Engineer: The target is a TusA family sulfurtransferase from an Anaerolineae bacterium: MANIEITFEKIWETDTWYDAGDKGCAEGPIQEIAAIMRELGPGQTLEIHATDPTVRIDLPAWARLTGHEVVEEREHHYLLRRGDF

The starting nanobody, numbered sequentially rather than by an antibody scheme, is: QVQLQESGGGLEQAGDSLRLSCAASGLLFRYNDFGWFRQAPGKEREFVAYISANGDDTYYTNSVKGRFTISRDNAKNTVYLQMNSLKPEDTAVYYCARLNRGRYVDEPEEYNYWGQGTQVTVSS

How does it sit?

Analyst: All structures and binding changes here are computed, with no measurement to confirm them. CDR3 runs along the target's N-terminal stretch, pairing backbones with Ile4, Ile6 and Lys10. The binder's Phe47, Tyr50 and Tyr59 pack on those isoleucines, while CDR1 lies against target Thr16, Ile36, Glu39 and Leu40. The best design so far serves as the template for each mutant.

Engineer: CDR3's Arg98 hydrogen-bonds to the target's Thr14 backbone, near the like-charged Lys10. Does R98K enhance binding?

Analyst: No, predicted binding is diminished. Lys98 holds no steady contact, although the binder gains contacts with target Glu39 and Trp17 elsewhere. Arginine's longer, forked tip probably reaches that backbone better.

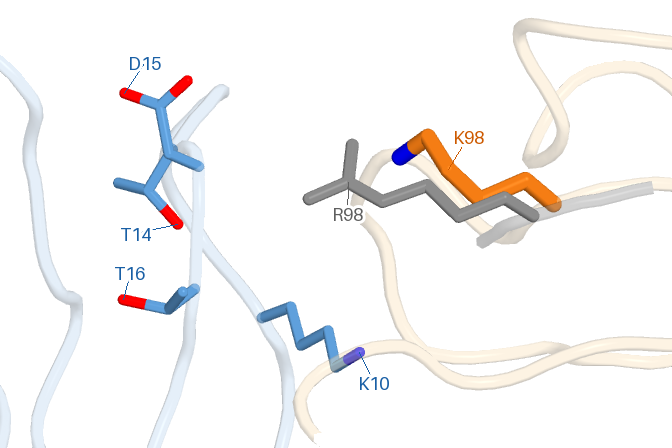
R98K near target Lys10 and Thr14, with the old side chain gray, the new one orange and target residues blue. These views use one predicted model apiece and draw its polar contacts as dashes; a bond that most other predictions lack is treated as absent in the text.

Engineer: In CDR3, Tyr104 packs on target Glu5, and Glu107 has no steady contact. How does Y104P+E107W compare with the template?

Analyst: It is predicted to bind far worse, with no reliable placement. Proline might distort the paired backbone, but either change could be responsible.

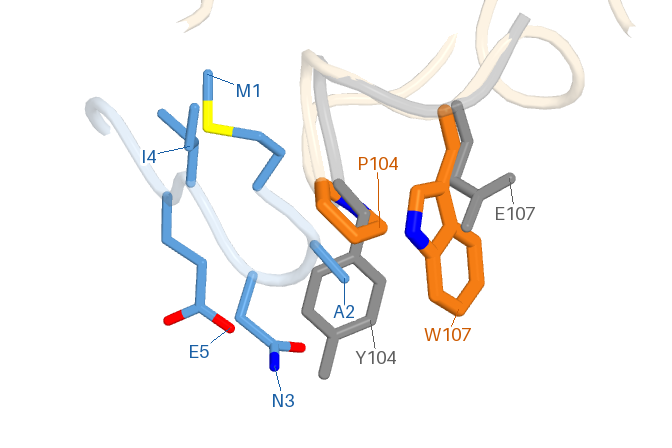
Y104P+E107W beside target Met1 through Glu5.

Engineer: And Y104M alone, at that same Glu5 contact: good or bad?

Analyst: Neither, in the prediction. Met104 packs on target Asn3 and Glu5, so the aromatic ring seems dispensable.

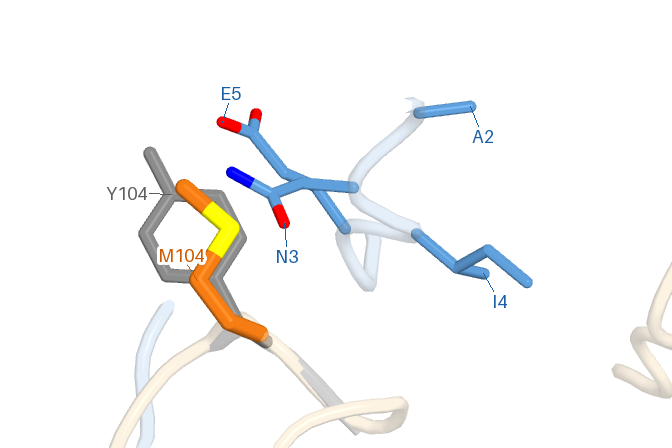
Y104M beside target Asn3 and Glu5.

Engineer: CDR2's Asp56 has no steady contact. CDR3's Arg103 salt-bridges target Glu5 and Glu9 and pairs backbones with Ile6. Would D56G+R103K improve our hit?

Analyst: Yes, a predicted improvement, and it becomes the template. Lys103 keeps the packing, backbone bond and Glu5 bridge but drops the Glu9 bridge. Gly56 makes no steady contact, and binder Tyr59 now also reaches target Ile6. Shedding an acid may suit this acidic target, though neither change is isolated.

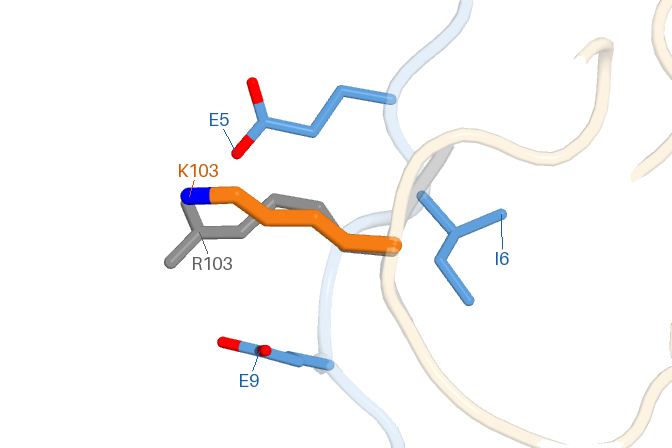
R103K beside target Glu5, Ile6 and Glu9.

Engineer: CDR1's Tyr31 packs on target Thr16 and Ile36 and hydrogen-bonds to Glu32 and the Trp17 backbone. CDR3's Leu99 packs on target Lys10. Would Y31F+L99I lose grip?

Analyst: Yes, its modelled grip loosens greatly, and no dependable pose emerges. The missing hydroxyl could cost the Glu32 bond, or isoleucine's branching could disturb CDR3.

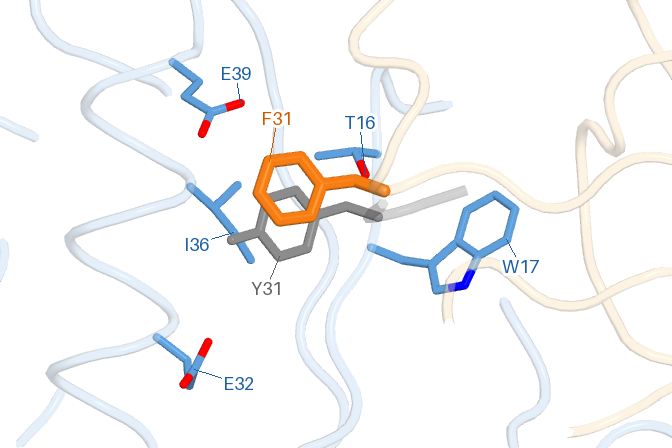
Y31F near target Thr16, Trp17, Glu32 and Ile36.

Engineer: CDR3's Arg101 packs on target Lys10, Trp12 and Glu13. Say we engineer R101S: gain, loss or no real change?

Analyst: A large predicted loss. Ser101 only grazes those residues, probably being too short to cover them.

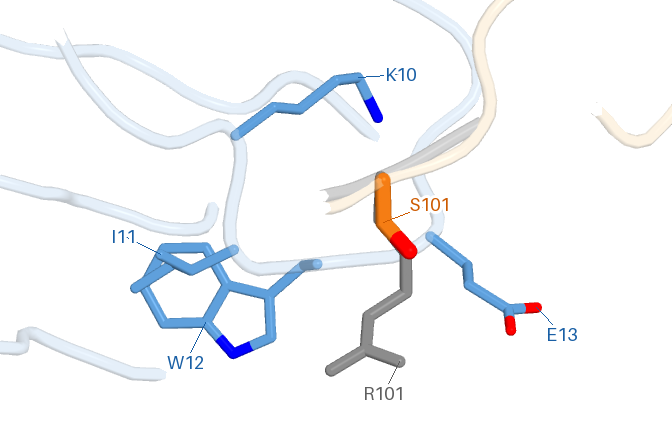
R101S beside target Lys10, Trp12 and Glu13.

Engineer: Lys103 bridges to target Glu5, while CDR3's Asp106 packs on target Ile4 and bonds to its backbone. Is binding enhanced by K103H+D106W?

Analyst: No, it is predicted to be greatly diminished, with the pose uncertain. Histidine is mostly uncharged and tryptophan lacks the carboxylate, so both polar contacts may suffer.

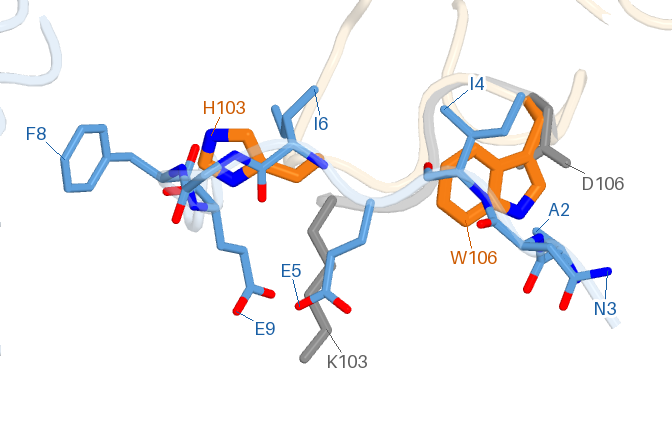
K103H+D106W, laid onto the template's pose, along target Ala2 through Glu9.

Engineer: Arg101 covers target Lys10, Trp12 and Glu13, and Gly102 pairs backbones with Lys10. How does R101K+G102W compare?

Analyst: Predicted binding is far worse, with no convincing pose. Tryptophan may not fit where the backbones meet, though the lysine could contribute.

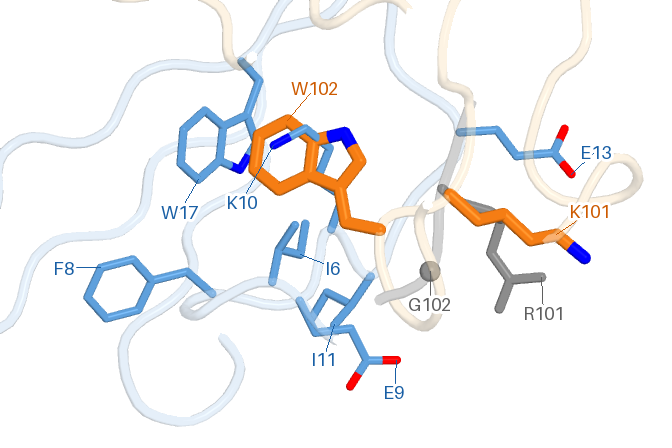
R101K+G102W, laid onto the template's pose, near target Lys10, Glu13 and Trp17.

Engineer: CDR1's Leu28 packs on target Thr16, Glu39 and Leu40, and Tyr31 on Thr16 and Ile36. Good or bad: L28F+Y31S?

Analyst: Very bad, as modelled. Phe28 shifts to target Ile36 and Glu39, while Ser31 hydrogen-bonds to Thr16 and the Trp17 backbone without tyrosine's packing. Binder Ala53 gains a Trp17 contact, but Arg30, Asn32 and Tyr59 each lose a target contact, suggesting a wider shift.

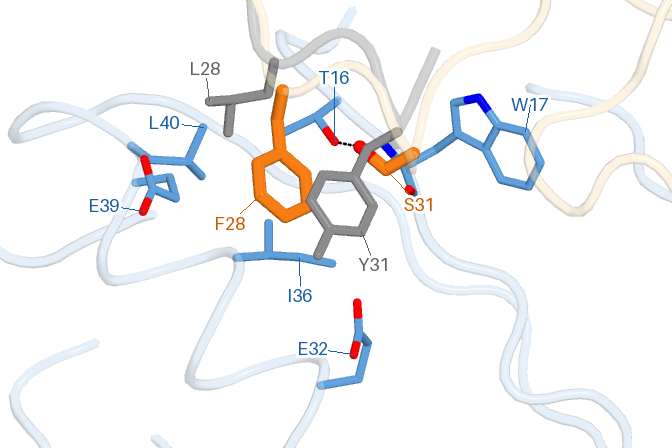
L28F+Y31S near target Thr16, Ile36, Glu39 and Leu40.

Engineer: Arg98 now bonds to the backbone of target Thr14 and Asp15, and Glu107 still has no steady partner. Would R98A+E107D be an improvement?

Analyst: No, a major predicted setback, leaving no trustworthy pose. Alanine cannot make those bonds, which fits the R98K result, although Asp107 isn't cleared.

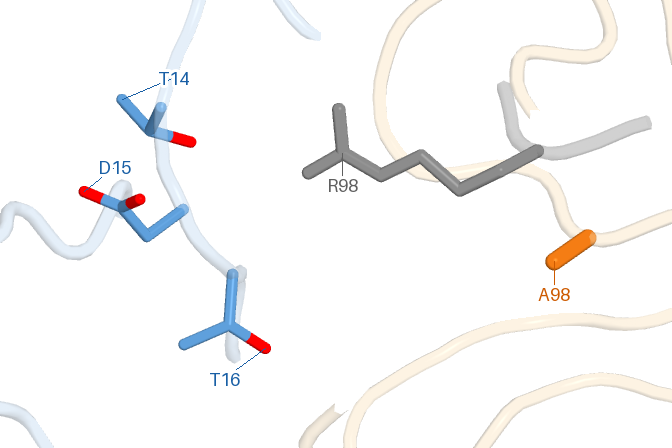
R98A near target Thr14, Asp15 and Thr16.

Engineer: Gly102 bonds to the target backbone at Lys10, and Asp106 at Ile4. Would G102D+D106N lose grip?

Analyst: Yes, its computed grip loosens sharply, and its placement is unclear. Position 102 may lack room for a side chain, or 106 may need its carboxylate.

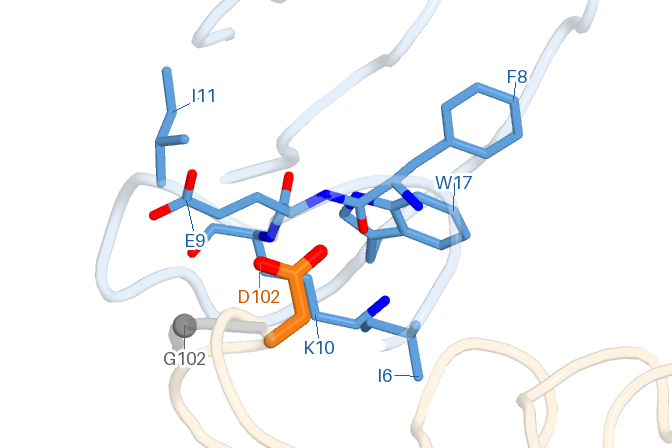
G102D, laid onto the template's pose, near target Phe8, Lys10 and Trp17.

Engineer: Say we make only D106L, at that contact with target Ile4. Gain or loss?

Analyst: A large predicted loss, without a reliable pose. Leucine can pack, but its side chain cannot hydrogen-bond, so that bond probably matters.

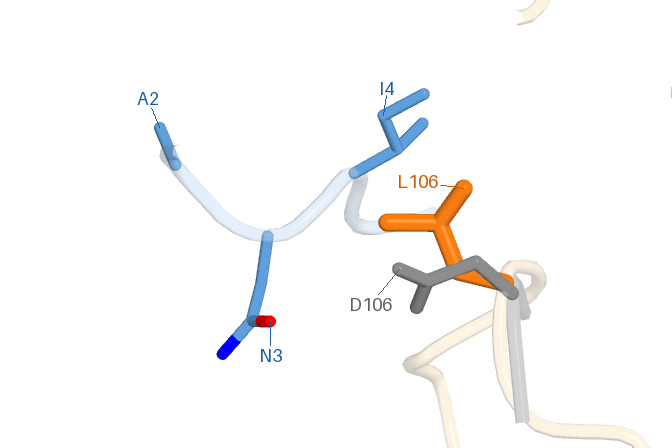
D106L beside target Ala2, Asn3 and Ile4.

Engineer: CDR1's Asp33 salt-bridges target Lys10, and CDR2's Tyr59 packs on target Ile4 and Ile6. Does D33L+Y59L enhance binding?

Analyst: Yes, predicted binding is enhanced, and both changes enter the template. Leu33 packs on target Lys10 and Trp17, Leu59 keeps both isoleucines, and binder Asn100 regains a backbone bond to Lys10. Nonpolar packing may outweigh the lost salt bridge, but the credit can't be divided.

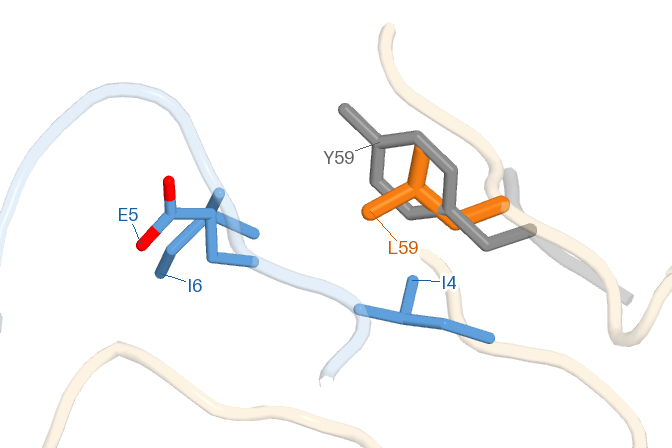
Y59L beside target Ile4 and Ile6.

Engineer: CDR2's Tyr50 packs on target Ile6, and Tyr104 on Asn3 and Glu5. How does Y50N+Y104W compare?

Analyst: It is expected to bind far worse, and its pose is unresolved. Asparagine may leave Ile6 poorly covered, or tryptophan may be too bulky.

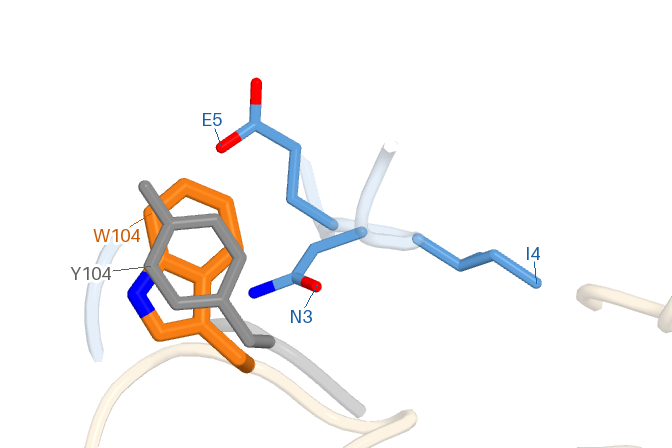
Y104W, laid onto the template's pose, beside target Asn3 through Glu5.

Engineer: CDR1's Asn32 bonds to the target's Asp15 backbone, and Lys103 bridges to Glu5. Good or bad: N32Y+K103H?

Analyst: Very bad in the prediction, with no credible pose. Both polar contacts are plausibly lost. His103 again accompanies a loss, but never appears alone.

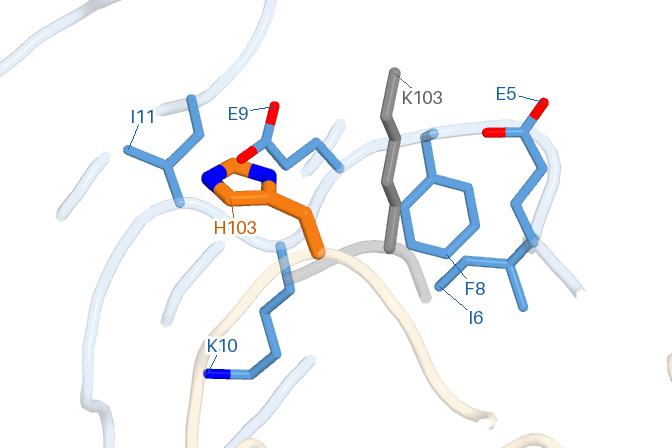
K103H, laid onto the template's pose, near target Glu5, Ile6 and Glu9.

Engineer: CDR3's Glu110 has no steady target contact. Would E110K improve our hit?

Analyst: Yes, a predicted improvement, and it is the new template. Lys110 has no steady partner either, so contacts don't explain it. Extra positive charge may favor the acidic target from a distance.

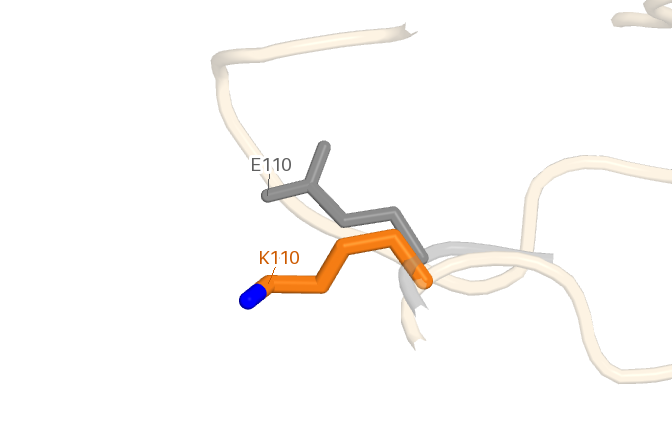
E110K, with no target residue close enough to draw.

Engineer: Lys103 contacts target Glu5, Ile6 and Glu9, while Asp106 packs on Asn3 and Ile4 and bonds to the latter's backbone. Would K103R+D106E lose grip?

Analyst: Yes, its modelled grip loosens greatly. Arg103 only packs on target Glu9, and Glu106 on Ile4. Both bonds to the target backbone and the salt bridge disappear, and binder Leu59 leaves Ile6. Arginine made its contacts in the starting design, so the longer acid is the likelier cause.

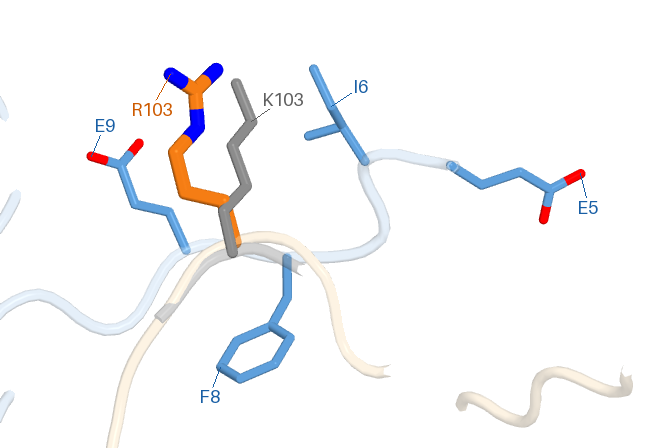
K103R near target Glu5, Ile6 and Glu9.

Engineer: Say we put D106R at that contact with target Asn3 and Ile4. Gain or loss?

Analyst: A large predicted loss, with no settled pose. Long, positive arginine probably cannot reproduce aspartate's short-range backbone bond.

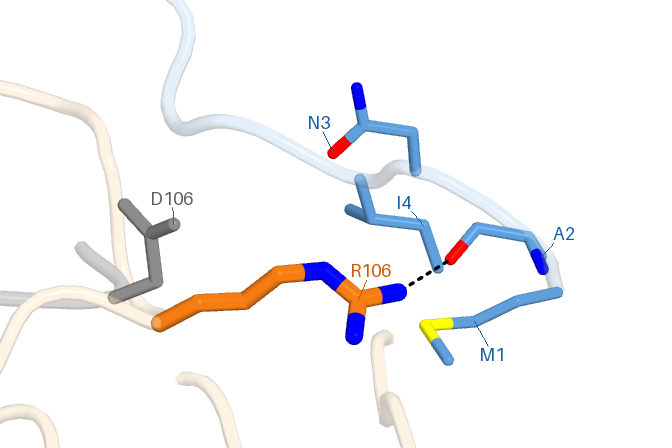
D106R beside target Met1 through Ile4.

Engineer: Which design comes out best?

Analyst: The one carrying D33L+D56G+Y59L+R103K+E110K, which has a confidently modelled interface and is predicted to bind far better than the start: QVQLQESGGGLEQAGDSLRLSCAASGLLFRYNLFGWFRQAPGKEREFVAYISANGGDTLYTNSVKGRFTISRDNAKNTVYLQMNSLKPEDTAVYYCARLNRGKYVDEPEKYNYWGQGTQVTVSS

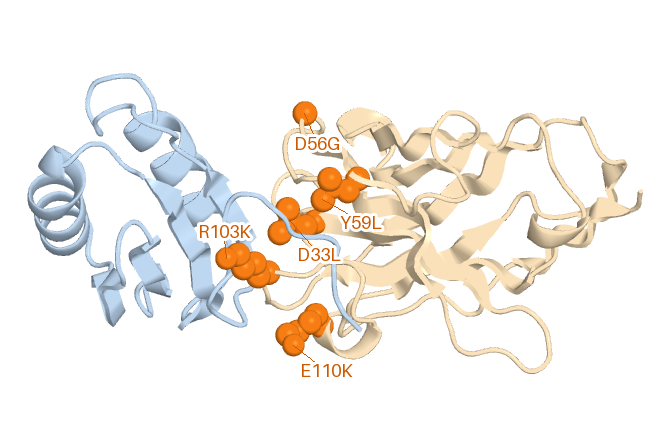
The final complex, with the target pale blue, the binder pale orange and changed side chains as orange spheres.

Engineer: What does this target want from a binder?

Analyst: The predictions favor CDR3 backbone pairing through binder Gly102, Lys103 and Val105, with a positive side chain at 103 facing target Glu5. Single changes support Arg98 for the Thr14 backbone, a long side chain like Arg101 near Glu13, and short, acidic Asp106 for the Ile4 backbone. Position 104 accepts tyrosine or methionine.

They also favor nonpolar cover from binder Phe47, Tyr50 and Leu59 over target Ile4 and Ile6, and from Leu33 over Lys10 and Trp17. In CDR1, the best design keeps Leu28 and Tyr31 packed on target Thr16 and the adjacent helix, though that evidence comes from paired changes. Removing acids that lack steady contacts can help, as at 110. Avoid replacing Asp106 or shortening Arg98 or Arg101, and be wary of proline, histidine or added bulk in CDR3's paired stretch.